# Fitting a nanobody to the flagellar secretion chaperone FliS

A phenylalanine lies among leucines and glutamates on a helical face of clostridial FliS, offering a binder an aromatic ring with negative charge nearby.

Target sequence: MSVNARAYQQYRNSVVETASPGRLLLMLYNAAIRNLDAAHRAIEDQNTVQANDCLLKAQDILLELMSTLDMEYEIAKQLLSLYDYMYRQLIQANVKKDVELVDEVRGFLVELRDTWQEAIKRNVSTSTSNADKTQRVCVKG

Starting nanobody: QLQLVESGGGLVQAGGSMRLSCAASRNVVNWRVGWHRQAPGKQRELVAKIIIALQIYADSVKGRFTISRDNTKNTVYLQMNSLKVEDTAVYYCAAKNLRRNKDYWGQGTQVTVSS

Folding the sequences together gives this model.
Amino acid sequence: MSVNARAYQQYRNSVVETASPGRLLLMLYNAAIRNLDAAHRAIEDQNTVQANDCLLKAQDILLELMSTLDMEYEIAKQLLSLYDYMYRQLIQANVKKDVELVDEVRGFLVELRDTWQEAIKRNVSTSTSNADKTQRVCVKG
Amino acid sequence: QLQLVESGGGLVQAGGSMRLSCAASRNVVNWRVGWHRQAPGKQRELVAKIIIALQIYADSVKGRFTISRDNTKNTVYLQMNSLKVEDTAVYYCAAKNLRRNKDYWGQGTQVTVSS
Repeated sequence: MSVNARAYQQYRNSVVETASPGRLLLMLYNAAIRNLDAAHRAIEDQNTVQANDCLLKAQDILLELMSTLDMEYEIAKQLLSLYDYMYRQLIQANVKKDVELVDEVRGFLVELRDTWQEAIKRNVSTSTSNADKTQRVCVKG
Repeated sequence: QLQLVESGGGLVQAGGSMRLSCAASRNVVNWRVGWHRQAPGKQRELVAKIIIALQIYADSVKGRFTISRDNTKNTVYLQMNSLKVEDTAVYYCAAKNLRRNKDYWGQGTQVTVSS
């Protein structure tokens, strides 16, 4: 966390000011996915400077996701394990410039985003209290 | 190429328990693996899935069903407790290679819960 504390704070402040808690989580997933798509293209174009930049941004987003988990909940422990795995895979992807590892992490992020997006839609259509339960599991607060 | 073979289905009384197994023909440790079900006249729905250590359940089965895996046998399990008549369906094992975005499905196994 301390390595990228300034970038984290700037990102967090912008996201909190503009969206609901459920929306904020989905924005983090989408931002990470966008950076991985850019990293994939940069690696194919042999633009190692941009590939490194994009992968480090995706890693920072994963650190943010890990830091926001409320470890009181069992699902947070399970999510931490998955986020840690993805973080380690991005380190290897950057070292090796390996698009298959980038695509693996992108696949996990898409699966997670779609999972939470469906849960948020159900909670909005039934009640706000259900949406709060979904938010508490994935994000601190 | 991946083959998925479900087993363990059958007839059970309401309130009973049943364990489904899904044997994969190769290692799926880094894949999303899960169970879906399709009741007569309804669309196929997610029951449970596992991604590394993350376990996700449909609201209708939380607290009653448990997904688990044994990577030494390339097998994923669904333990179903406190079964209800509305759990009657064909249960399908599904696995997704997230690196290549490729889905594989088993043939399905019938679970019938009698009142």

Numbering runs sequentially along each chain, without an antibody scheme. That phenylalanine, target F108, meets the binder's CDR2 and CDR3 loops, while CDR1 reaches target Y85 and E111. All structures and binding outcomes here are computed, not measured. The starting design is the first lead.

## 1. Positions 32, 49 and 51

The binder substitutions are R to S at position 32, K to T at 49 and I to E at 51. R32 and K49 form salt bridges with target E111, and I51 touches target L82, F108 and E111.

With these changes, engagement is predicted to be severely impaired. No reliable pose emerges. Removing two positive partners of E111 while adding an acid nearby probably causes repulsion, though the effects are inseparable.

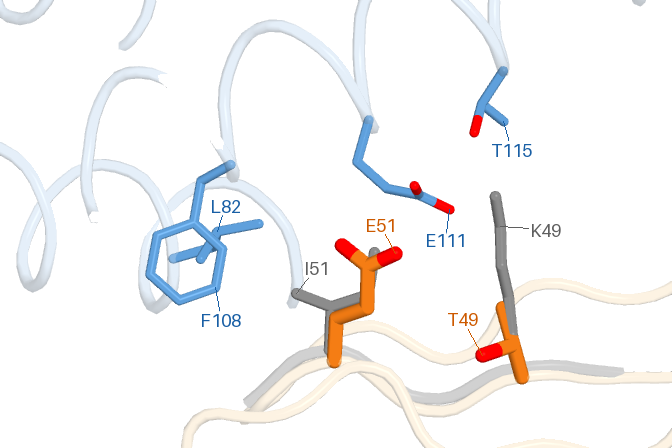
I to E at 51 and K to T at 49 (old gray, new orange), overlaid on the earlier pose beside target F108, E111 and T115 (blue). These views use one predicted model apiece and draw its polar contacts as dashes; the discussion ignores those that don't recur across predictions.

## 2. Positions 53, 54 and 99

This candidate carries A to G at position 53, L to I at 54 and R to K at 99. A53 grazes target Q78 and S81, L54 nestles among target I75, Q78, L79 and L82, and R99 pairs with target E100 and E104.

Against the current lead, it ranks far lower for predicted binding. Its placement is uncertain. Isoleucine branches nearer the backbone than leucine and may fit poorly, but no substitution is isolated.

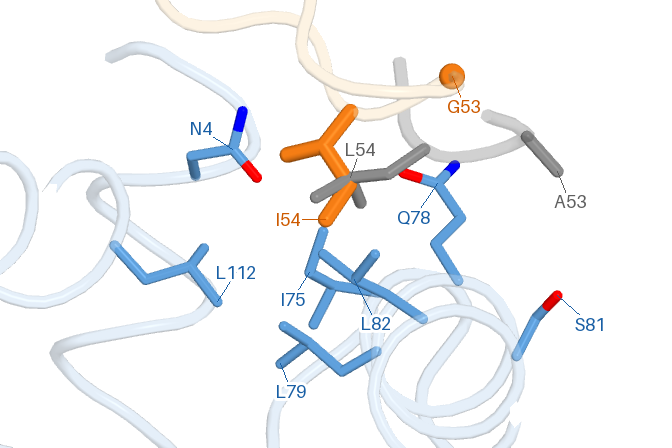
L to I at 54 and A to G at 53, near target I75, Q78 and L82.

## 3. Positions 54, 56 and 99

Next come L to T at position 54, I to Y at 56 and R to Y at 99. The old residues meet the target around L79, W116 and E100, respectively.

The modelled consequence is a large loss in complex formation, with no dependable pose. Small, polar threonine may cover the hydrophobic patch poorly, although the tyrosines could contribute.

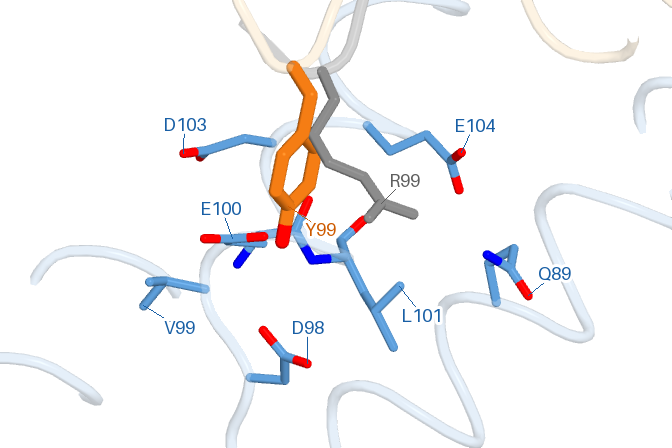
R to Y at 99, overlaid on the earlier pose near target E100 and E104.

## 4. Positions 54 and 100

L to R at position 54 accompanies R to H at 100. L54 lies against target L79 and its neighbors, while R100 pairs with target E100.

If the binder takes both, engagement is expected to fall sharply. The complex cannot be placed confidently, plausibly because burying a charge among aliphatic side chains is costly.

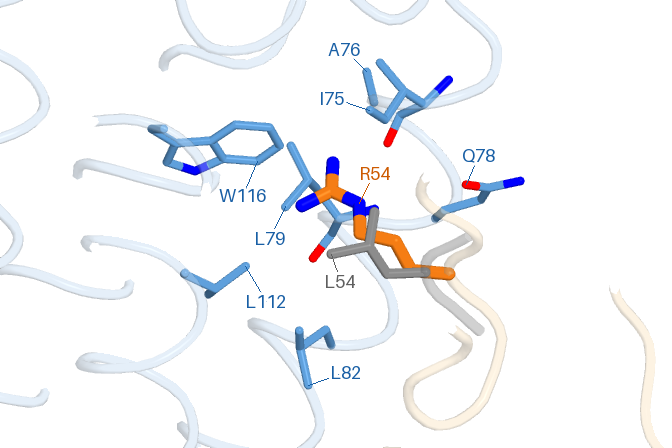
L to R at 54, overlaid on the earlier pose near target I75, L79 and L82.

## 5. Positions 55, 56 and 99

The substitutions are Q to R at position 55, I to L at 56 and R to Y at 99. Q55 makes a backbone hydrogen bond with target Q78, I56 rests on target T115 and W116, and R99 bridges to target E100 and E104.

Predicted binding roughly equals that of the current lead, which stays. R55 keeps the backbone bond, L56 packs loosely, Y99 meets target D103 and E104, and binder L98 reaches target E111. New packing may offset the lost salt bridges.

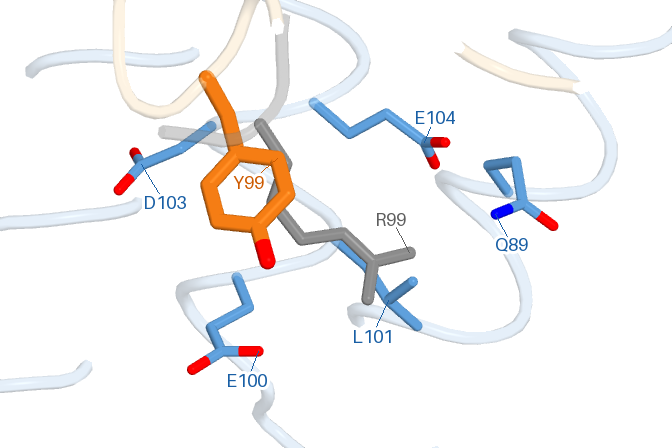
R to Y at 99, near target D103 and E104.

## 6. Position 96

K to H at position 96 alters a CDR3 residue that only brushes target E111.

The computed result is a loss in binding. H96 has no stable contact, and binder K49 loses its hydrogen bond to target T115, although binder N30 and L98 gain packing. Lysine's charge may help near this acidic surface even without close contact.

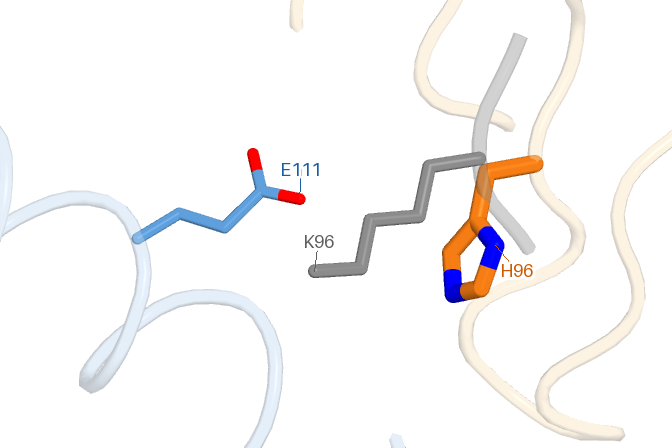
K to H at 96, near target E111.

## 7. Positions 53 and 55

A to G at position 53 joins Q to R at 55. Both CDR2 residues adjoin target Q78, A53 lightly and Q55 through a backbone hydrogen bond.

Engagement is predicted to be enhanced, and this candidate becomes the current lead. The bond persists, while binder L98 gains target E111 and binder R99 gains target D103. Glycine's flexibility or arginine's charge may improve seating, but neither is tested alone.

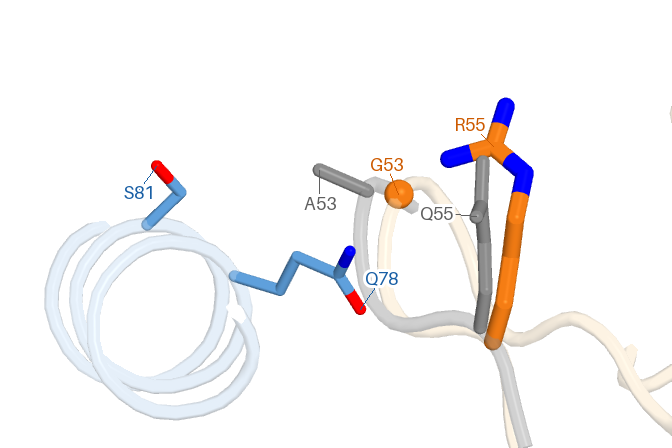
Q to R at 55 and A to G at 53, near target Q78 and S81.

## 8. Positions 30 and 54

This candidate combines N to I at position 30 with L to A at 54. N30 skims target Y85, E104 and F108, while L54 covers target I75, Q78, L79 and L82.

It ranks far below the current lead in modelled binding and lacks a trustworthy pose. Alanine probably leaves leucine's space unfilled, though position 30 may share responsibility.

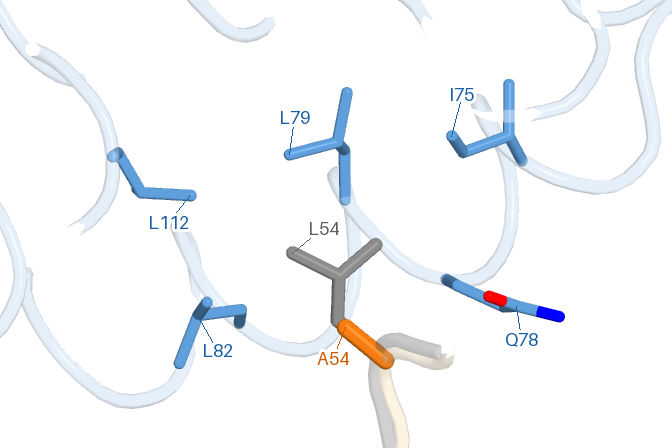
L to A at 54, overlaid on the earlier pose near target I75, L79 and L82.

## 9. Position 56

I to L at position 56 reshapes the side chain resting on target T115 and W116.

Predicted complex formation shows little difference, so the lead stands. L56 only grazes these residues and target I75, suggesting that close packing here is dispensable.

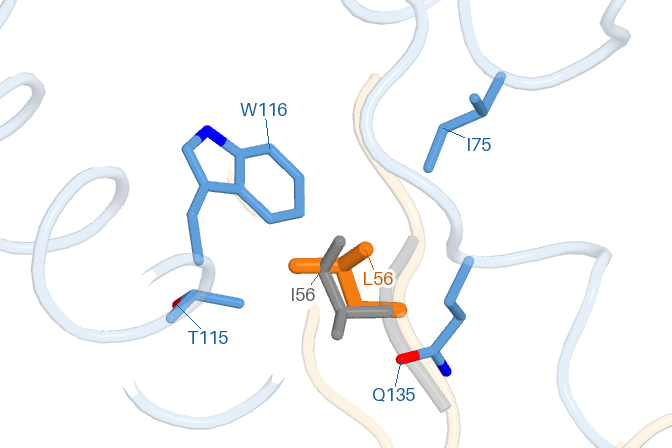
I to L at 56, near target I75, T115 and W116.

## 10. Positions 29, 99 and 100

The substitutions are V to E at position 29, R to K at 99 and R to I at 100. V29 has no lasting contact. Both arginines pair with target E100, and R99 also touches target D103 and E104.

With all three, engagement is expected to improve, making this the current lead. K99 preserves the contacts of R99, while E29 and I100 make no stable ones. One salt bridge to E100 apparently suffices, but the contacts do not explain the gain.

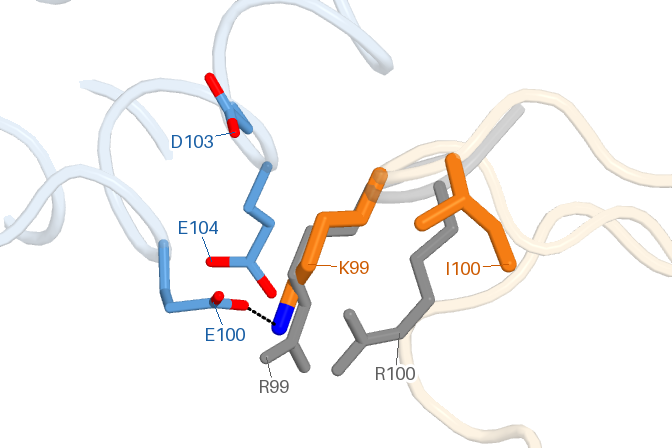
R to K at 99 and R to I at 100, near target E100, D103 and E104.

## 11. Position 52

I to R at position 52 replaces a CDR2 residue lying against target L82, Y85 and F108.

This candidate ranks higher for predicted binding and becomes the current lead. R52 keeps those partners, and binder N30 gains packing against F108. Arginine's hydrocarbon stem probably stands in for isoleucine, while its charged tip may suit the aromatic, acidic surroundings.

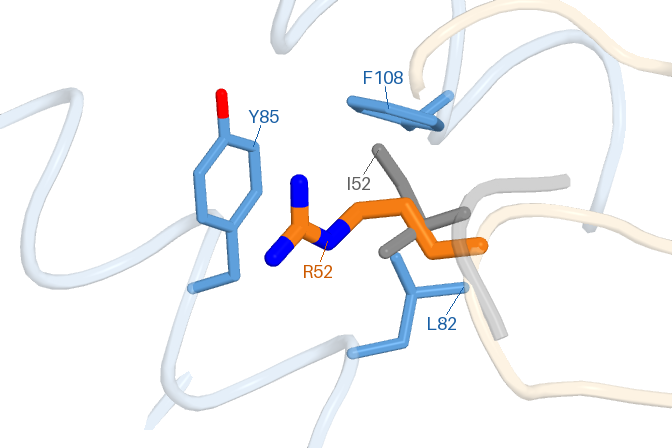
I to R at 52, near target L82, Y85 and F108.

## 12. Position 56

I to L at position 56 returns in the new lead, where I56 still touches target T115 and W116.

Modelled binding is essentially unchanged, and isoleucine stays. L56 retains packing against W116, perhaps enough for a similarly hydrophobic residue.

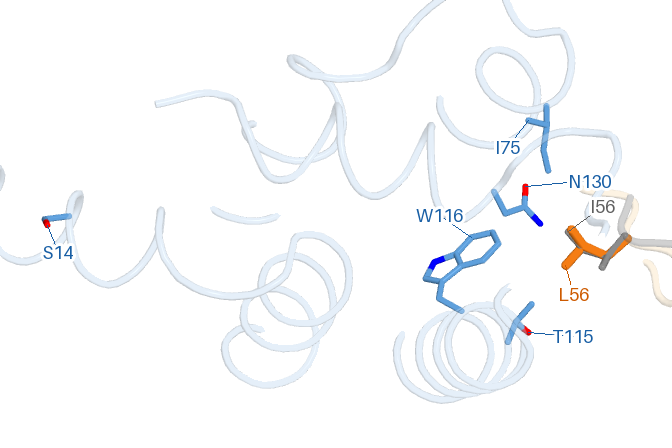
I to L at 56, near target T115 and W116.

## 13. Positions 31, 55 and 99

This candidate carries W to L at position 31, R to P at 55 and K to A at 99. W31 has no consistent contact, R55 makes the backbone bond to target Q78, and K99 pairs with target E100.

Engagement is predicted to be impaired. P55 touches Q78 without the bond, A99 reaches only target D103, and L31 remains disengaged. Proline's missing amide hydrogen could matter, as could the smaller side chains at 31 and 99.

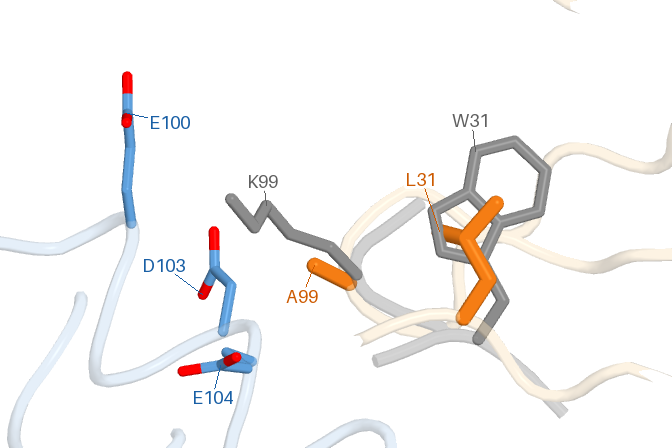
K to A at 99 and W to L at 31, with target E100, D103 and E104.

## 14. Positions 51 and 54

I to L at position 51 accompanies L to I at 54. I51 touches target F108 and E111, and L54 occupies the patch around target L79.

Predicted binding ranks below the current lead. L51 adds target L112, but I54 loses target L82, and binder N30 and K49 shed contacts. Altered branching at either position may unsettle the interface.

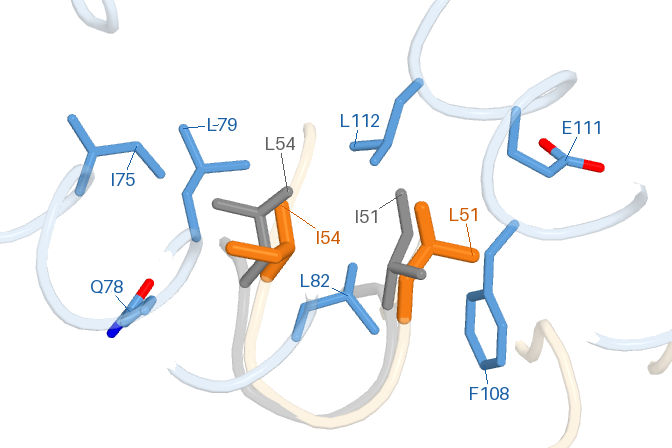
L to I at 54 and I to L at 51, near target L82, F108 and L112.

## 15. Position 53

G to V at position 53 enlarges a residue that scarcely reaches target Q78.

Computed complex formation hardly differs, so glycine stays. V53 now presses against Q78, while binder N30 loses its packing on target F108, and these effects may cancel.

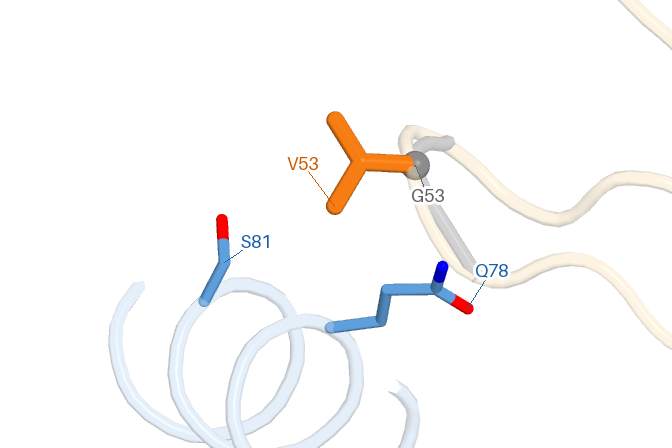
G to V at 53, near target Q78 and S81.

## 16. Positions 52, 53 and 56

The substitutions are R to A at position 52, G to D at 53 and I to L at 56. R52 covers target L82, Y85 and F108, G53 brushes target Q78, and I56 meets target T115 and W116.

With these changes, engagement is expected to weaken. All three new residues make only glancing contacts, and A52 reaches neither aromatic ring. That lost packing is a plausible cause, though aspartate's charge may contribute.

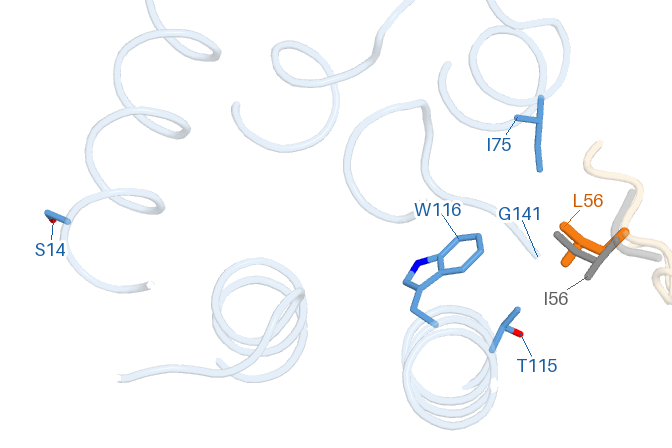
I to L at 56, near target I75, T115 and W116.

## 17. Position 98

L to D at position 98 changes the CDR3 residue lying over target G107, F108 and E111.

The candidate ranks far lower for predicted binding. The pose shifts, D98 merely skims target D103 and E104, and binder I56 loses target W116. Aspartate probably both uncovers a hydrophobic surface and repels neighboring acids.

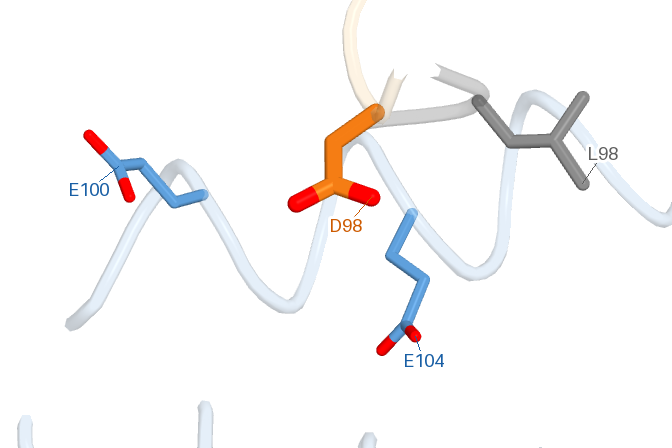
L to D at 98, with the old binder overlaid on the new pose near target E100 and E104.

## What FliS wants from a binder

The best design is candidate 11: QLQLVESGGGLVQAGGSMRLSCAASRNVENWRVGWHRQAPGKQRELVAKIIRGLRIYADSVKGRFTISRDNTKNTVYLQMNSLKVEDTAVYYCAAKNLKINKDYWGQGTQVTVSS

It carries E29, R52, G53, R55, K99 and I100, and its predicted binding is far better than that of the start, with a confidently modelled interface.

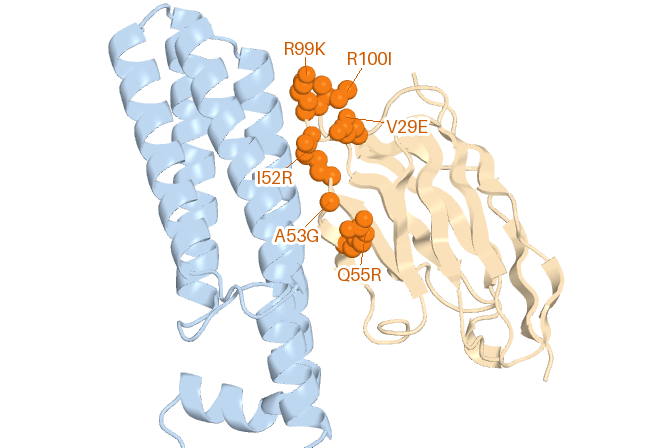
The final complex, with the target pale blue, the binder pale orange and substituted side chains as orange spheres.

The predictions favor a hydrophobic center, with binder L54 against target I75, L79 and L82, and binder I51 and L98 around target F108. Position 52 benefits from a side chain large enough to reach target Y85 and F108, with arginine preferred to isoleucine.

Around that center, they favor positive residues: binder R32 and K49 at target E111, K96 nearby, and K99 at target E100. Position 55 does well with arginine and an intact backbone hydrogen bond. Position 53 accepts glycine or valine, and 56 accepts isoleucine or leucine.

The predictions argue most directly against aspartate at 98 and histidine at 96. Proline at 55, alanine at 52 and glutamate at 51 are suspect, though seen only in combinations. The same caveat applies to replacing L54, but every candidate that does so is predicted to bind less well.